Engineer: The target is a transcription regulator AsnC/Lrp ligand binding domain-containing protein, with this sequence: MTLPKTPPDSRALKRKVSAQILQLPGVSGIGVPKGQLTVYLEADSDDIRNRVREVLKTVSPETDVVFLVTGKFAKQDPD

The starting design is a 77-residue minibinder: SEPALVATVNGKRVRIEARRLKSGELLLRVFVNGRFVKRTRVRIDKNGNVYPPVELGLDNEVTLKIAAALFSPEVLQ

Predicted starting complex, target first:
Amino acid sequence: MTLPKTPPDSRALKRKVSAQILQLPGVSGIGVPKGQLTVYLEADSDDIRNRVREVLKTVSPETDVVFLVTGKFAKQDPD
Amino acid sequence: SEPALVATVNGKRVRIEARRLKSGELLLRVFVNGRFVKRTRVRIDKNGNVYPPVELGLDNEVTLKIAAALFSPEVLQ
Repeated sequence: MTLPKTPPDSRALKRKVSAQILQLPGVSGIGVPKGQLTVYLEADSDDIRNRVREVLKTVSPETDVVFLVTGKFAKQDPD
Repeated sequence: SEPALVATVNGKRVRIEARRLKSGELLLRVFVNGRFVKRTRVRIDKNGNVYPPVELGLDNEVTLKIAAALFSPEVLQ
């Protein structure tokens, strides 16, 4: 193994960057399913993907990130 | 019925019900695929965002940002 890919504690990394990433417009969430840092998007956007990568470069430049599109949370009318 | 937000997250249907408490906080109940998984208290800021972001508290560590702009103050009273 010649190139380590990610820091060993993805949960600590998630916690460190969550506030900054969750404040980006179009981000609906962040998680570490199966140990993989994952950012959830309301819609696919290259701009938001790049902004997330820039945050990660300043904190953990070798971390891989996965993006999943979830859509927006929709209000359900009360009855 | 309770005001709620719904979405699909990581292939699961997520429903978040909200009730305003006397303290001014929101009590959120999180359901995943129809099953209750979490109750948490959050603060809502002046822009309608809930803090802290909602943790699903499942075998996946997923923190949701809830754009509480979908919860009008009139509905959450």

How does it sit?

Analyst: Every structure and binding outcome here is computed, with nothing measured. Binder A4 and V6, in strand 1, form backbone hydrogen bonds with target Q76 and A74, while T63 and K65, in strand 6, pair with target I30 and S28. Binder L5, A7, V14, I16, L64 and L70 surround target F73. Binder V9, N10 and V62 meet target Y40, and binder E55 and E61 form salt bridges with target K14 and R11.

Engineer: What happens to binding if we go with A7I in the binder?

Analyst: It is predicted to get much weaker. Alanine rests against target F73, and with isoleucine the binder cannot be reliably placed. These surroundings may leave too little room.

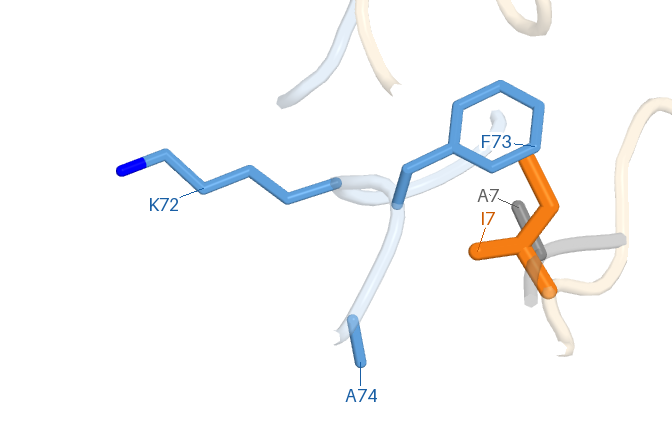
A7I overlaid on the earlier pose near target K72, F73 and A74, with the old side chain gray, the new orange and target residues blue. Each close-up shows one of several predicted models, with close polar atoms joined by dashes; the text goes by what most predictions agree on, which may be fewer bonds.

Engineer: How does P3E look for binding?

Analyst: Very poor; predicted binding deteriorates and the pose becomes uncertain. This loop proline has no lasting target contact, so contacts don't explain it.

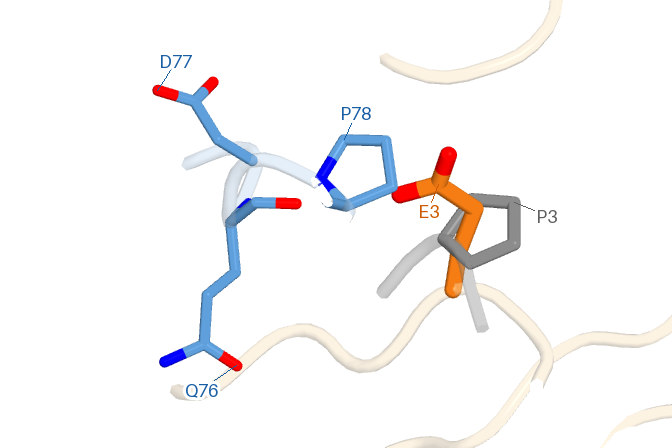
P3E overlaid on the earlier pose near target Q76, D77 and P78.

Engineer: Would E74F help or hurt the interaction?

Analyst: Help, by the prediction, and this design becomes the incumbent. Neither residue at this loop position steadily touches the target, so the cause is unclear.

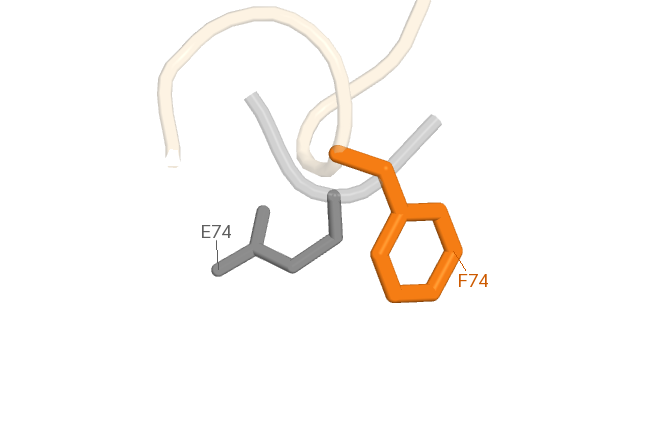
E74F, with no target residue close enough to draw.

Engineer: With E74F kept, evaluate the effect of A7I on affinity.

Analyst: Predicted affinity falls sharply. Alanine's contact with target F73 again gives way to an unresolved pose.

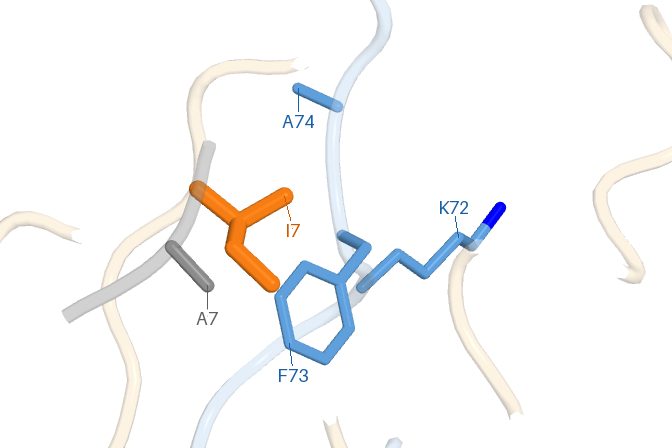
A7I overlaid on the earlier pose near target K72, F73 and A74.

Engineer: How would you characterise the impact of A7K on the bound state?

Analyst: The modelled complex is strongly destabilised, with no dependable arrangement. A long, charged side chain probably suits the nonpolar space beside target F73 poorly.

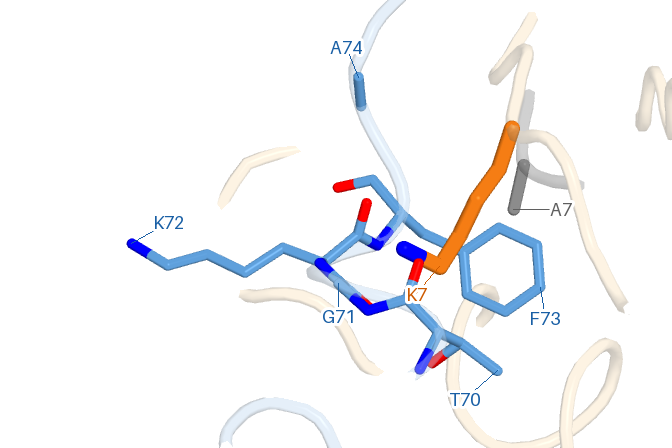
A7K overlaid on the earlier pose near target T70 through A74.

Engineer: In which direction does A4N push binding?

Analyst: Far downward in the prediction, leaving the pose undefined. Alanine bonds to target Q76 through its backbone, and a larger side chain may disturb that pairing.

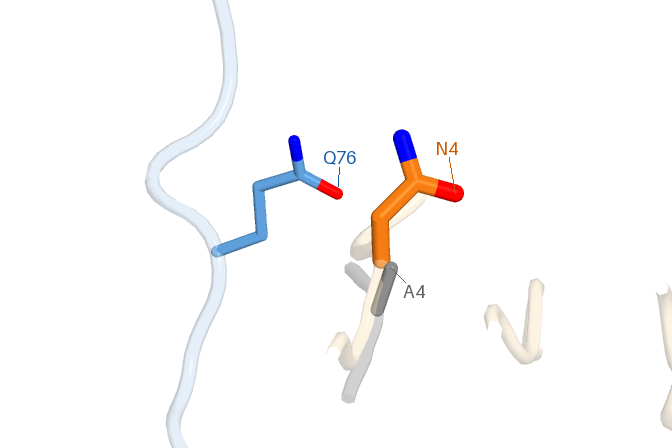
A4N overlaid on the earlier pose near target Q76.

Engineer: What happens if we go with P73W?

Analyst: Expected binding gets much weaker. This binder loop proline only grazes target K75, yet tryptophan leaves no credible placement. The loop may need proline's rigidity or small size.

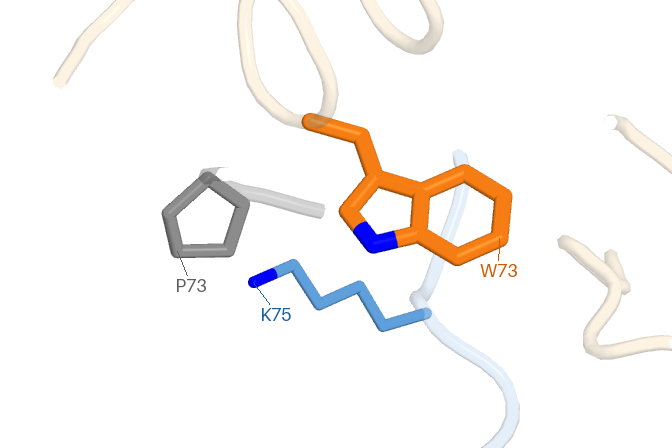
P73W overlaid on the earlier pose near target K75.

Engineer: How does A4I look?

Analyst: Very poor for predicted binding. The pose pairing this position with target Q76 is no longer dependable. Polar and nonpolar replacements both fail, suggesting that size matters.

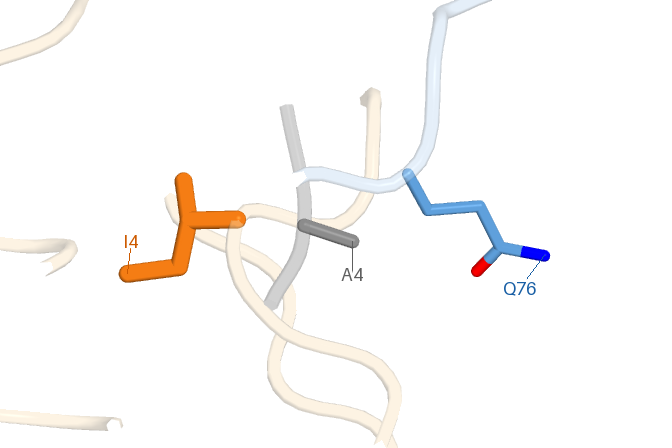
A4I overlaid on the earlier pose near target Q76.

Engineer: Would A69P help or hurt?

Analyst: It is predicted to hurt badly. Neither residue holds a target contact, though proline's constrained backbone might distort the loop carrying binder L70.

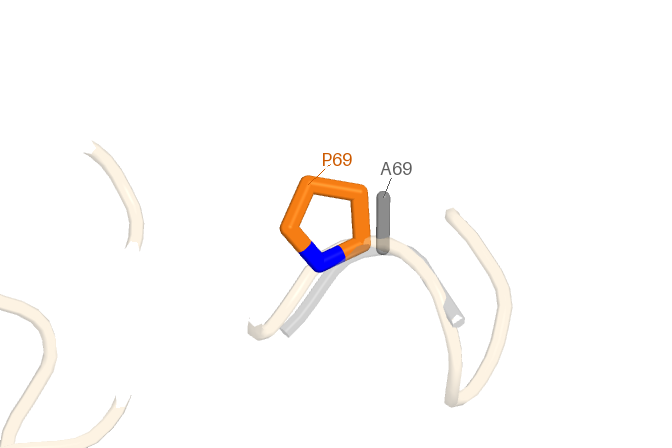
A69P, with no target residue close enough to draw.

Engineer: Evaluate the effect of R13H on affinity.

Analyst: Computed affinity decreases. This strand 2 position has no steady target contact either way, and binder E61 even gains a backbone bond with target V32, so the loss is unexplained.

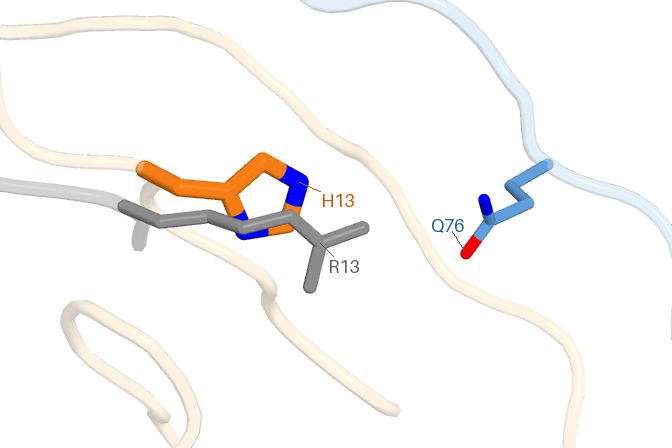
R13H near target Q76.

Engineer: How would you characterise V62Y together with F71L?

Analyst: The modelled bound state is greatly destabilised. At loop position 62, tyrosine keeps valine's contact with target Y40 and adds P33, while leucine at 71 loses phenylalanine's faint contact with target K75. Binder N60 and E61 gain hydrogen bonds to target K14 and V32. Added contacts need not mean a better design, and neither mutation can be blamed alone.

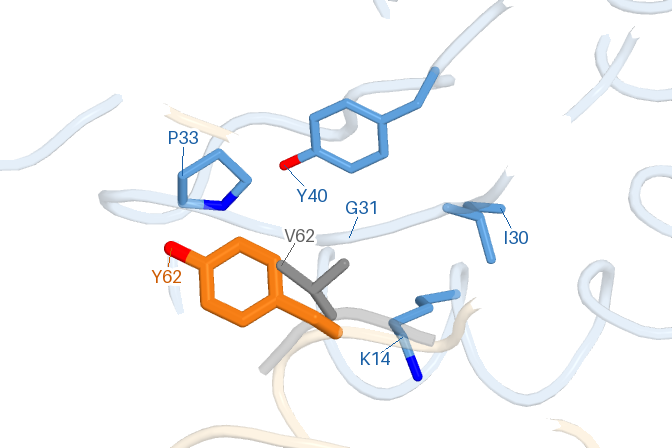
V62Y near target K14, I30, G31, P33 and Y40.

Engineer: In which direction does L70S push binding?

Analyst: Downward, as modelled. The loop leucine lies against target F73, which serine scarcely reaches. Losing that nonpolar contact without adequate compensation may be the cost, although binder E61 gains a backbone bond with target V32.

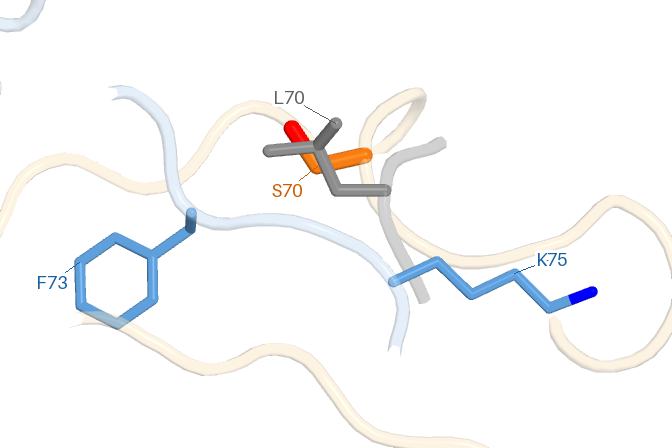
L70S near target F73 and K75.

Engineer: What happens if we go with A7L?

Analyst: Predicted binding gets far weaker, and no settled pose emerges. In this incumbent, alanine's spot beside target F73 seems too tight even for a larger hydrophobic residue.

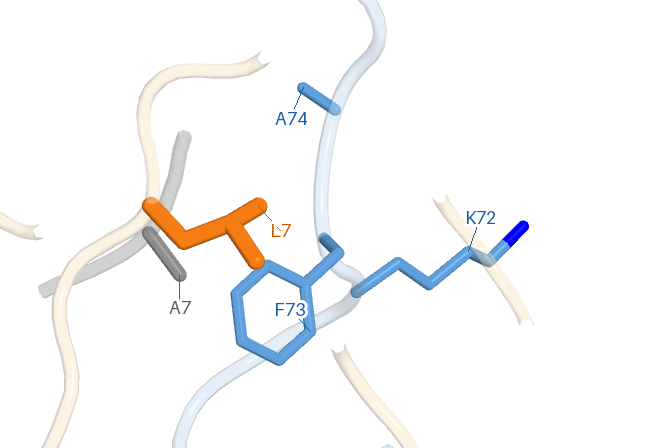
A7L overlaid on the earlier pose near target K72, F73 and A74.

Engineer: How does V6L look?

Analyst: Poor; modelled binding deteriorates. Both residues bond to the backbone of target A74 and touch Q76, so contacts offer no explanation. Valine's greater preference for strands may matter.

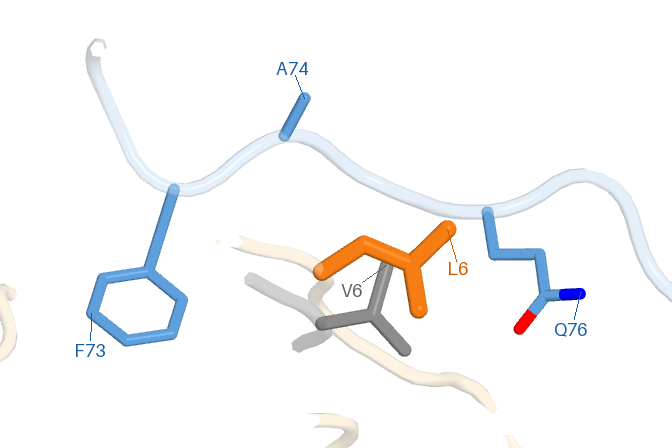
V6L near target F73, A74 and Q76.

Engineer: Would N60Y help or hurt?

Analyst: Hurt, and heavily, in the prediction. The loop asparagine has a backbone bond with target V32 and leans on P33. Tyrosine loses both, perhaps because its ring cannot fit there.

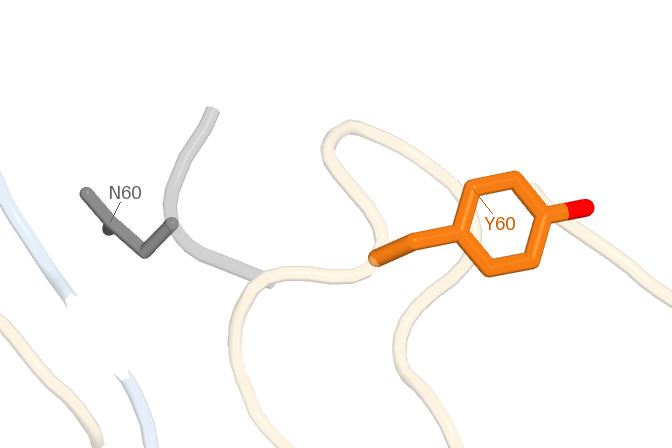
N60Y, with the old binder overlaid on the new pose and no target residue close enough to draw.

Engineer: Evaluate the effect of T8L on affinity.

Analyst: Expected affinity drops steeply, and the placement becomes unreliable. This strand 1 threonine only brushes target T70, which hardly explains so large a loss.

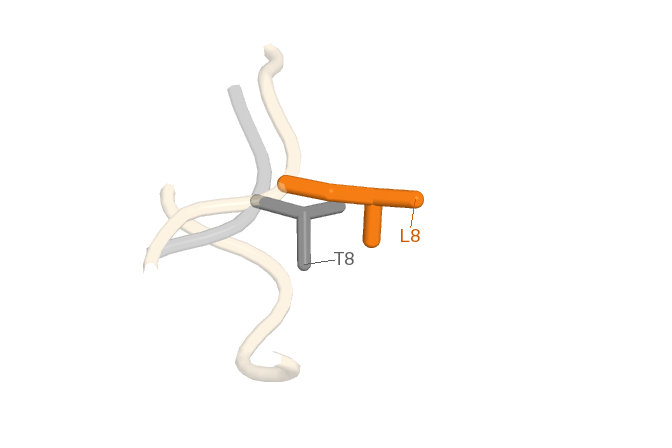
T8L overlaid on the earlier pose, with no target residue close enough to draw.

Engineer: How would you characterise L64K with A69V?

Analyst: The predicted complex is severely destabilised, with no clear pose. Binder L64 meets target F73 from strand 6, whereas A69 has no steady contact. Burying a charge is a plausible cause, but the mutations aren't separated.

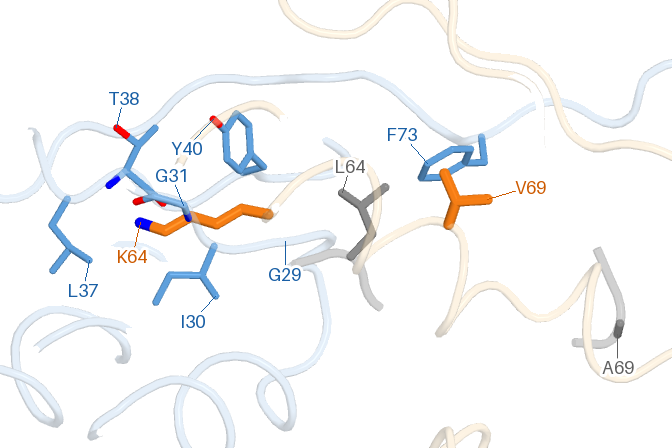
L64K and A69V overlaid on the earlier pose near target residues including I30, Y40 and F73.

Engineer: In which direction do N60E and L70D together push binding?

Analyst: Upward in the prediction, giving a new incumbent. Glutamate keeps asparagine's backbone bond with target V32 and its contact with P33. Aspartate trades leucine's contact with target F73 for a light touch on K75, and binder D59 gains a backbone hydrogen bond to target R11. Negative charge may suit the target's basic residues, but neither mutation earns the credit alone.

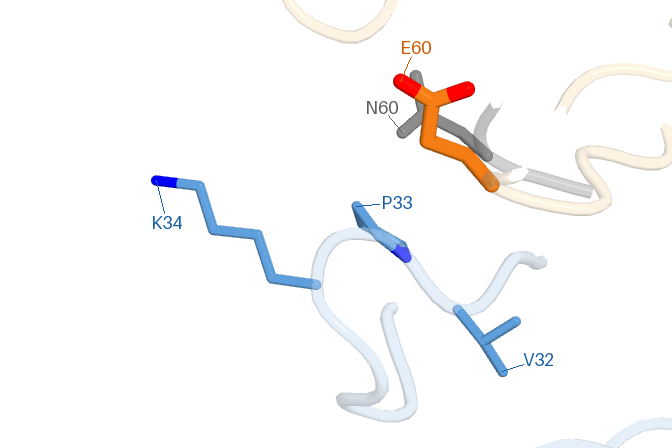
N60E near target V32, P33 and K34.

Engineer: What happens if we go with A7I on this incumbent?

Analyst: Predicted binding improves, and the mutation is kept. Isoleucine retains alanine's contact with target F73 and also reaches target T70. Binder I16 gains contact with F73, while binder V6 loses its packing against target A74 and binder D59 loses its bond to target R11. Replacing binder L70 may have made room around F73 that isoleucine lacked before, although N60E came with that change.

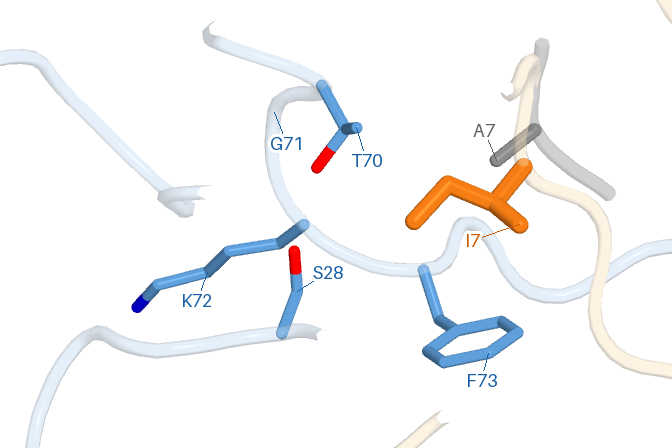
A7I near target S28, T70, G71, K72 and F73.

Engineer: Which design is best overall?

Analyst: The one carrying A7I, N60E, L70D and E74F, which has a confidently modelled interface and is predicted to bind far better than the start: SEPALVITVNGKRVRIEARRLKSGELLLRVFVNGRFVKRTRVRIDKNGNVYPPVELGLDEEVTLKIAAADFSPFVLQ

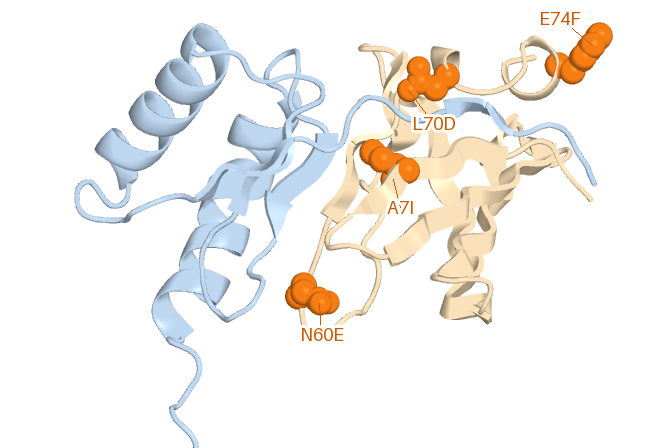
The final complex, with the target pale blue, the binder pale orange and side chains that differ from the start as orange spheres.

Engineer: What does this target want from a binder?

Analyst: The predictions favor backbone pairing along both target segments: binder A4 and V6 with target Q76 and A74, and binder E60, T63 and K65 with target V32, I30 and S28. Target F73 sits among nonpolar side chains, here binder L5, I7, I16, L64 and I66. Binder V9, N10 and V62 cover target Y40, and acidic E61 pairs with target R11.

They also favor a small residue at binder position 4, valine at 6, acidic residues at 60 and 70 together and, for unclear reasons, phenylalanine at 74. They argue against lysine in the cluster around target F73, tyrosine at binder position 60, proline at 69, and casually replacing binder P3, T8, R13 or P73 because they make little contact. Bulk at position 7 depends on its surroundings: isoleucine is favored only once N60E and L70D are present, so a rejected mutation can deserve another look after the interface changes.